A tyrosine on a β-strand of the bacterial Immunity protein 22 is the landmark of this site, which also takes in a second tyrosine in a nearby loop, the N-terminal stretch and a helical patch with several acidic residues. The binder is an antibody Fv. Every structure and binding effect described here is computed, not measured.

Target: MASNKQCFLVNIWIGIADENFGNYIDQDRYGDECAFCQDIGQRYDVDTFSVYVAENLVDLDDLIVEIPFSESYEDVLIGKCNEIGLTKANAYISILNEKLEIADKTKDFSGLRFIGTFYYYLPDEWSKNGVI

Starting design: VH: QVQLVQSGAEVKKPGSSVKVSCKASGGLLKYDAINWVRQAPGQGLEWMGGIEPSLDITNYAQKFQGRVTITADKSTSTAYMELSSLRSEDTAVYYCARASPELGYIPSAMDVWGQGTTVTVSS VL: QSVLTQPPSASGTPGQRVTISCSGSSSNTGLVGINWYQQLPGTAPKLLIYDDDERLSGVPDRFSGSKSGTSASLAISGLQSEDEADYYCAAWDLSLSVLVFGGGIKLTVL

Numbering runs sequentially along each chain, not by an antibody scheme. Binder residues carry VH or VL, and residues without a prefix belong to the target. At the start, CDR-H3 covers the landmark Y119, CDR-H2 meets Y121, CDR-H1 lies against D75 and V76, and CDR-L3 follows the stretch from N4 to L9. Each variant is built on the running best, initially the starting design.

VL S97F replaces a CDR-L3 serine that hydrogen-bonds to the backbone of K5 and C7, and through its own backbone to N4. Against the target, the VL S97F form is predicted to perform worse than the running best. It has no reliable modelled placement. Phenylalanine lacks the hydroxyl and is probably too bulky to sit so near the target's main chain.

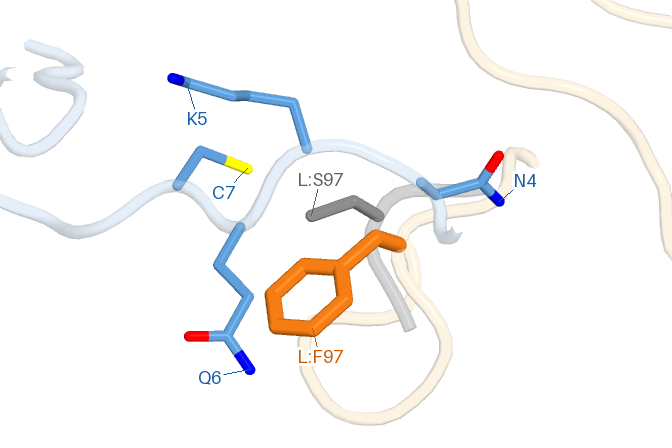
VL S97F beside N4, K5, Q6 and C7, with the old side chain gray, the new one orange and target residues blue. These views use one predicted model apiece and draw its polar contacts as dashes; only those that persist from model to model count as bonds in the text.

VH P107A changes a CDR-H3 proline that rests against Y119. Compared with the running best, it is predicted to preserve affinity, and it is not carried forward. The alanine makes no steady contact and VH Y105 leaves T117, while VH Y31 gains Y73. The proline's contact seems dispensable here, or is offset elsewhere.

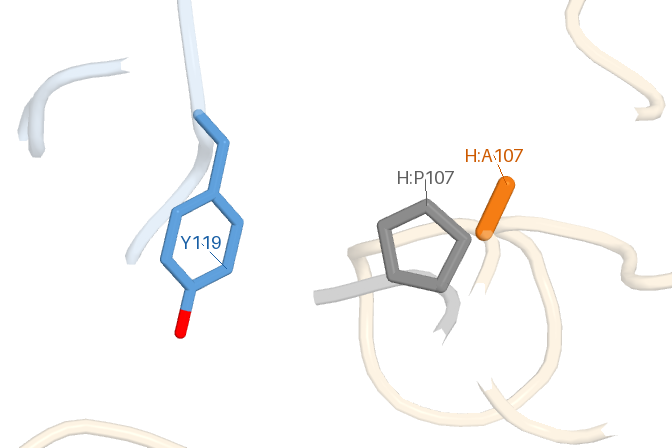
VH P107A beside target Y119.

VH I57T + VL S97N changes a CDR-H2 isoleucine lying against K5 and Y121, along with the serine bonded to the target's backbone. Grafting the pair onto the running best loosens its predicted grip. The complex is too uncertain to read new contacts from. Threonine offers less nonpolar surface and asparagine reaches farther than serine, so either could be responsible.

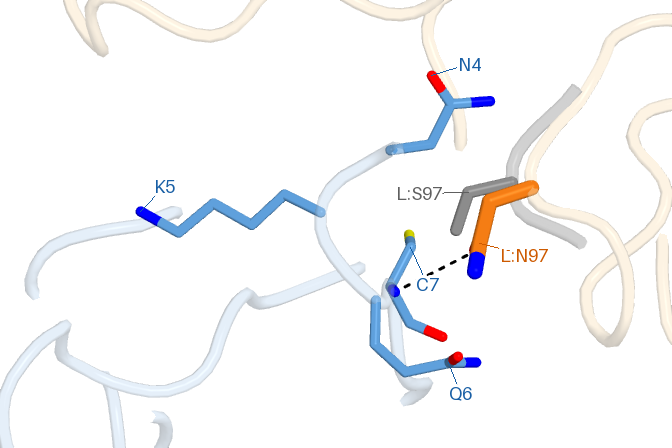
VL S97N with target N4, K5, Q6 and C7.

VH Y105Q replaces a CDR-H3 tyrosine that contacts L9, T117 and F118. According to the prediction, it makes the binder no better or worse at holding the target, and the tyrosine stays. Glutamine keeps T117 and F118 and trades L9 for K80 and Y119. An uncharged polar side chain can apparently stand in for the ring in this design.

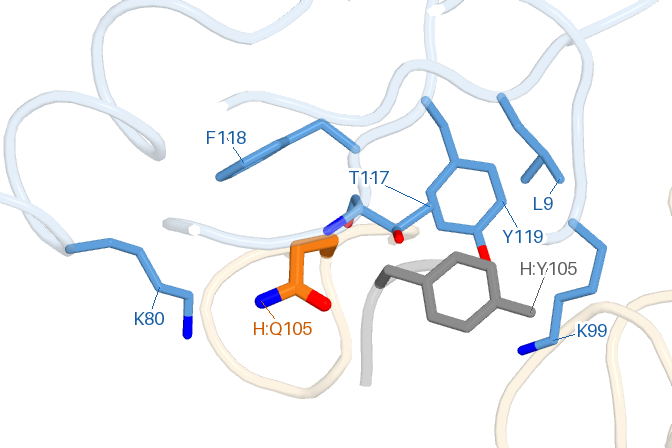
VH Y105Q among target L9, K80, K99, T117, F118 and Y119.

VH N59S + VL V32F alters a CDR-H2 asparagine that lies against N4 and bonds to the backbone of K5, and a CDR-L1 valine that grazes K99 and Y119. With this pair, the binder's predicted hold on the target loosens. No dependable arrangement emerges. Serine may be too short to reach K5, or phenylalanine may crowd the interface.

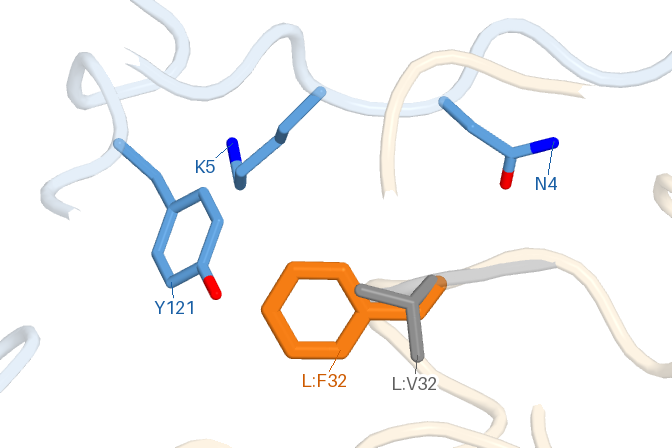
VL V32F, with the old binder laid onto the new pose and target N4, K5 and Y121 drawn.

VH E52Y + VH N59Q changes the CDR-H2 glutamate that hydrogen-bonds to Y121 and lengthens the asparagine beside N4 and K5. Against the target, this form is predicted to perform far worse than the running best. Its position on the target is uncertain. A large ring replacing a hydrogen-bond-accepting carboxylate could disrupt the fit around Y121, though the glutamine may contribute too.

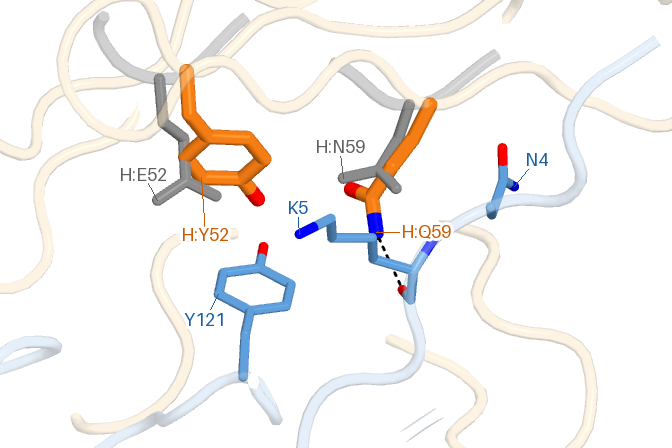
VH E52Y + VH N59Q near target N4, K5 and Y121.

VH I57L + VH I106L turns two isoleucines into leucines, one against K5 and Y121, the other in CDR-H3 against Y119. Compared with the running best, the pair is predicted to reduce affinity. The model offers no trustworthy contacts. Both changes keep size and hydrophobicity but move the branch point, which suggests that shape matters at one or both positions.

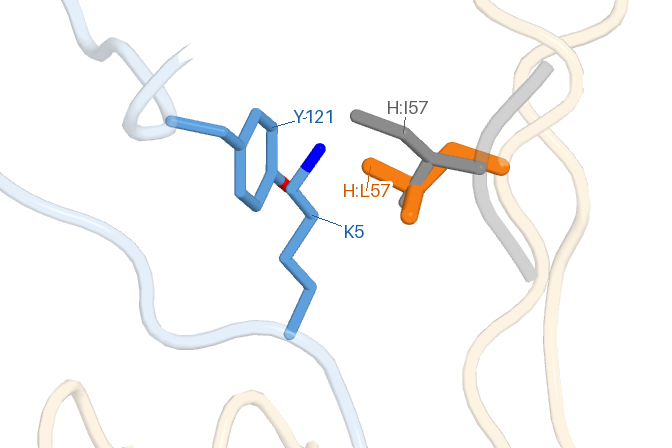
VH I57L beside target K5 and Y121.

VL I34L changes a CDR-L1 residue that has no steady contact with the target. Grafting it onto the running best greatly improves its predicted grip, and this variant becomes the running best. Leucine also stays off the target, but VL L94 gains a backbone-to-backbone hydrogen bond with C7, and VH E102 comes near the like-charged E83. The benefit is presumably indirect, perhaps from repacking within the Fv that settles CDR-L3 against the target's strand.

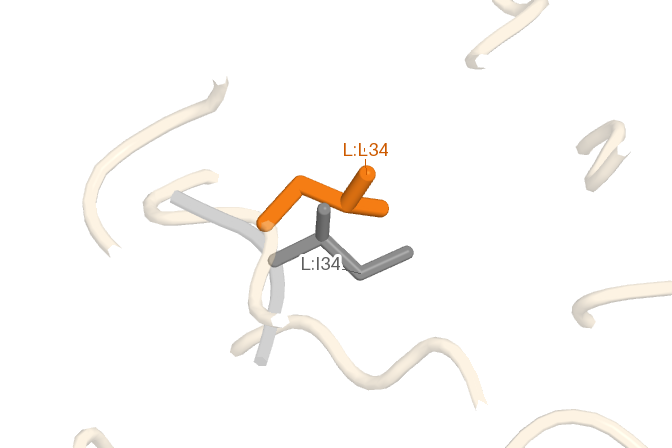
VL I34L, with no target residue close enough to be drawn.

VH P101A replaces a CDR-H3 proline that sits against V76 in the helical patch. According to the prediction, it leaves the binder about as good at holding the target, and it is not kept. Alanine only brushes V76. VH Y31 gives up a hydrogen bond to D75 for one to the backbone of E71 and takes over contact with S72 from VH L55, a shift that may compensate.

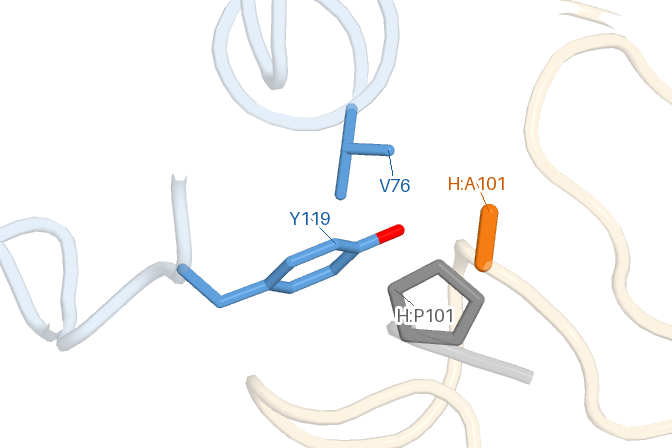
VH P101A with target V76 and Y119.

VH E52T + VL L96E changes the glutamate, which now bonds to both Y119 and Y121, and a CDR-L3 leucine whose backbone bonds to N4. With this pair, the predicted hold loosens sharply. Threonine makes no steady contact, whereas VL E96 keeps the backbone bond. Losing the bonds to both tyrosines is the likelier cause, but the added charge on VL cannot be excluded.

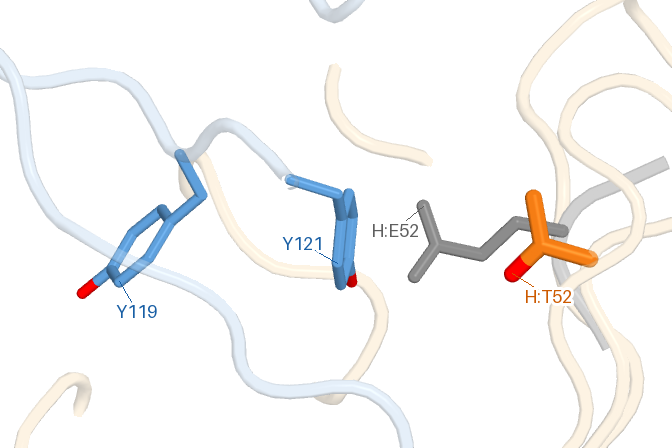
VH E52T beside target Y119 and Y121.

VH N59T + VL S95L changes the asparagine against N4 and a CDR-L3 serine in slight contact with Q6. Against the target, this form is computed to perform far worse than the running best. Both new residues keep those contacts, yet the backbone bonds from VL L94 to C7 and from VL L96 to N4 disappear. One or both changes may nudge CDR-L3 out of alignment.

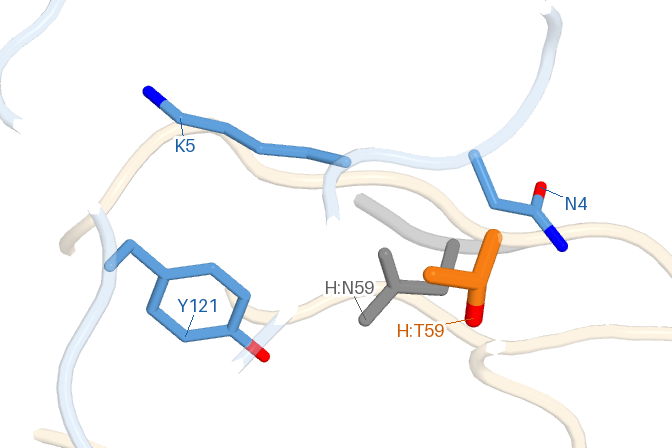
VH N59T near target N4, K5 and Y121.

VH E102D + VL S97D shortens a CDR-H3 glutamate that lies near E83 and bonds through its backbone to K80, and replaces the serine bonded to N4, K5 and C7. Compared with the running best, the pair is predicted to reduce affinity greatly. The binder cannot be placed with confidence. A charged aspartate cannot donate a hydrogen bond as serine does, which may explain the loss, although neither change is isolated.

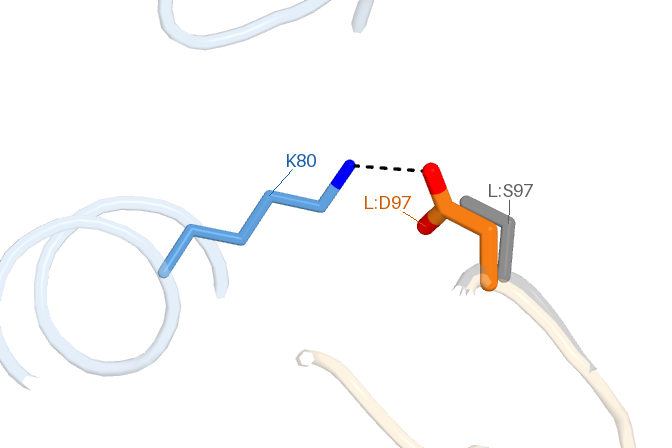
VL S97D, with the old binder laid onto the new pose and target K80 drawn.

VH Y105W + VH I106W enlarges adjacent CDR-H3 residues, the tyrosine against L9 and T117 and the isoleucine that now only skims L9 and Y119. Grafting them onto the running best loosens its predicted grip considerably. VH W105 lies against Y73, F118 and Y119, VH W106 reaches Y121, and VH E52 loses Y119. The two indoles seem to win their contacts by displacing better ones.

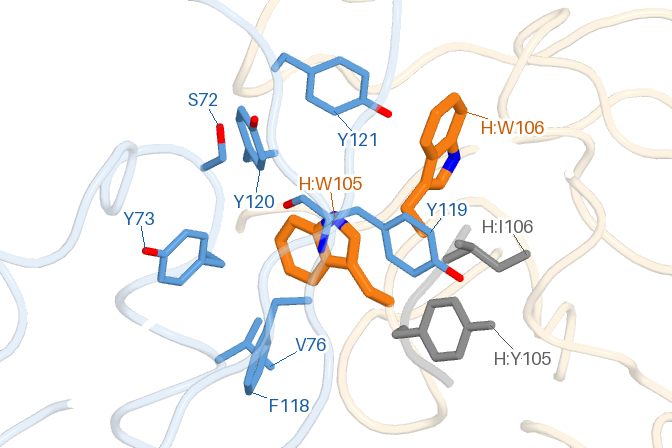
VH Y105W + VH I106W among target residues including Y73, F118, Y119 and Y121.

VH I106L + VL L96Q changes that same isoleucine near L9 and Y119, and the leucine whose backbone bonds to N4. According to the prediction, the pair makes the binder better at holding the target, and both changes join the running best. Their own contacts stay the same. Elsewhere, VH N59 gains a hydrogen bond to Y121, VH Y31 switches its bond from D75 to the backbone of E71, and VH E102 is no longer close to E83. The added bond and eased repulsion may account for the gain, but neither change can be credited alone.

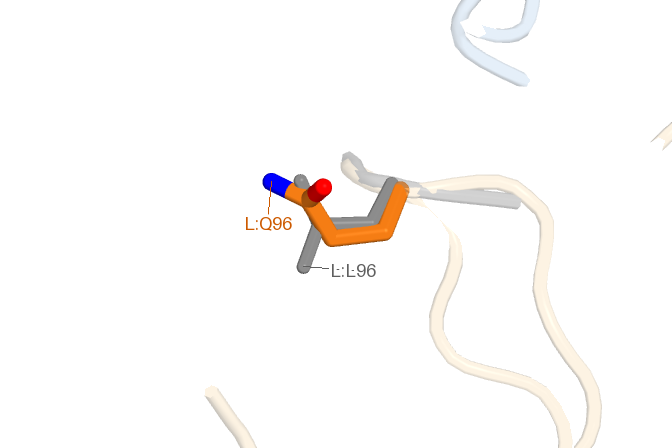
VL L96Q, with no target residue near enough to be shown.

VH I57V + VH Y105K trims the isoleucine against K5 and Y121 and replaces the tyrosine, which now rests on T117. With this pair, the predicted hold becomes much looser. Valine keeps Y121 but loses K5, and the bond from VH N59 to Y121 goes. The lysine lies against F118 and K80, so repulsion between the two positive charges plausibly adds to the lost packing.

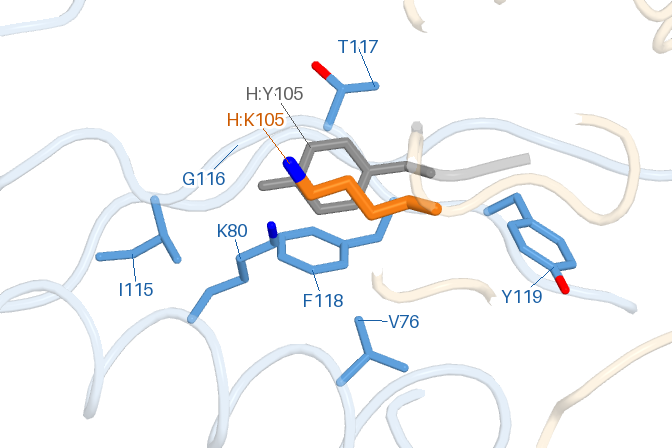
VH Y105K among target residues including V76, K80, T117, F118 and Y119.

VH Y105F removes only the hydroxyl from the tyrosine on T117. Against the target, this form is predicted to perform far worse than the running best. The ring shifts to Y119, VH E52 loses its bond and packing with that residue, and VH L55 leaves S72. Since glutamine is tolerated in the starting design, an uncharged polar tip may help position this side chain, though no hydrogen bond from it to the target is evident.

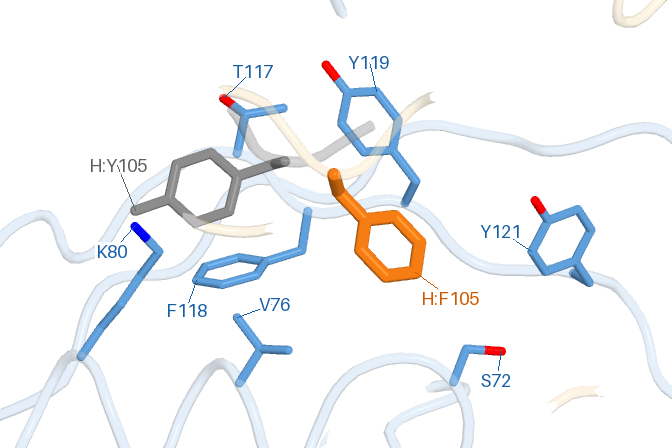
VH Y105F among target residues including S72, T117, Y119 and Y121.

VH P101A again removes the proline against V76, now in a binder that also carries VH I106L + VL L96Q. Compared with the running best, it is predicted to reduce affinity greatly. As before, alanine hardly reaches V76. This time VH Y105, VL V32 and VL L94 close in on Y119, while VH E52 loses Y119 and VH N59 loses its bond to Y121. The proline's rigidity may support a hydrogen-bond arrangement particular to this design, which would explain why the same change is neutral earlier.

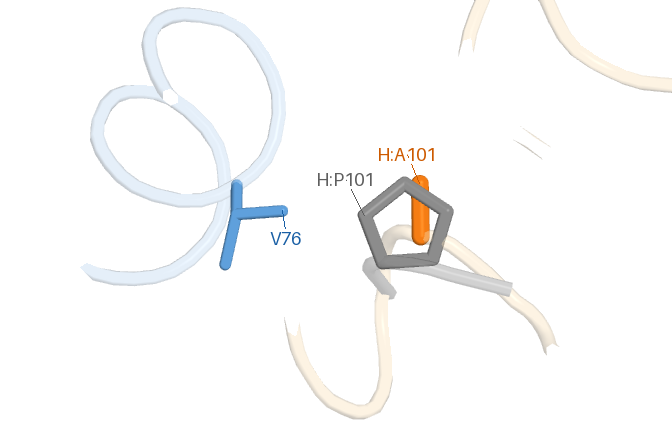
VH P101A beside target V76, with the old binder laid onto the new pose.

The best design overall is VL I34L + VH I106L + VL L96Q. It is predicted to bind far better than the start, and its modelled interface is moderately confident.

Final design: VH: QVQLVQSGAEVKKPGSSVKVSCKASGGLLKYDAINWVRQAPGQGLEWMGGIEPSLDITNYAQKFQGRVTITADKSTSTAYMELSSLRSEDTAVYYCARASPELGYLPSAMDVWGQGTTVTVSS VL: QSVLTQPPSASGTPGQRVTISCSGSSSNTGLVGLNWYQQLPGTAPKLLIYDDDERLSGVPDRFSGSKSGTSASLAISGLQSEDEADYYCAAWDLSQSVLVFGGGIKLTVL

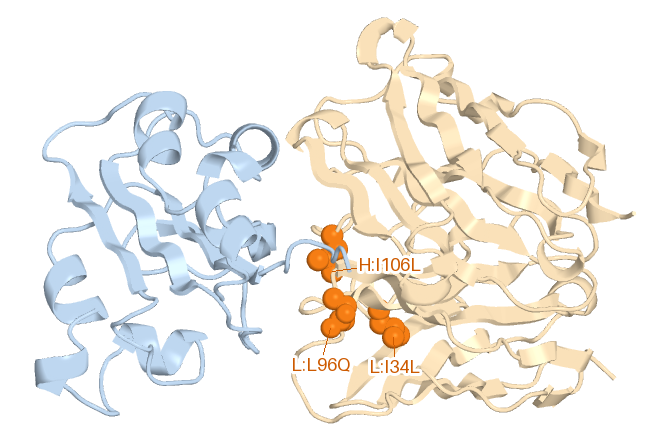
The whole final complex, with the target pale blue, the binder pale orange and the side chains that differ from the start as orange spheres.

The predictions favor a binder that hydrogen-bonds to both target tyrosines and follows the N-terminal backbone closely. At the tyrosines, that means glutamate at VH 52 and asparagine at VH 59, with nonpolar support from VH L55 and VH I57. Along the N-terminal stretch, it means a small hydroxyl side chain at VL 97 and a CDR-L3 backbone aligned with N4 and C7. On the helical patch, the best design keeps the salt bridge from VH K30 to D75, with VH Y31 and VH P101 against V76. VH 105 appears to suit an uncharged side chain with a polar tip.

The predictions disfavor phenylalanine at VL 97 or VH 105 and, in the final design, alanine at VH 101. Paired changes also argue, less firmly, against adjacent tryptophans in CDR-H3, a positive charge beside K80, and asparagine or aspartate at VL 97. The changes they favor are modest ones at side chains that touch the target little or not at all, leaving the central contacts in place.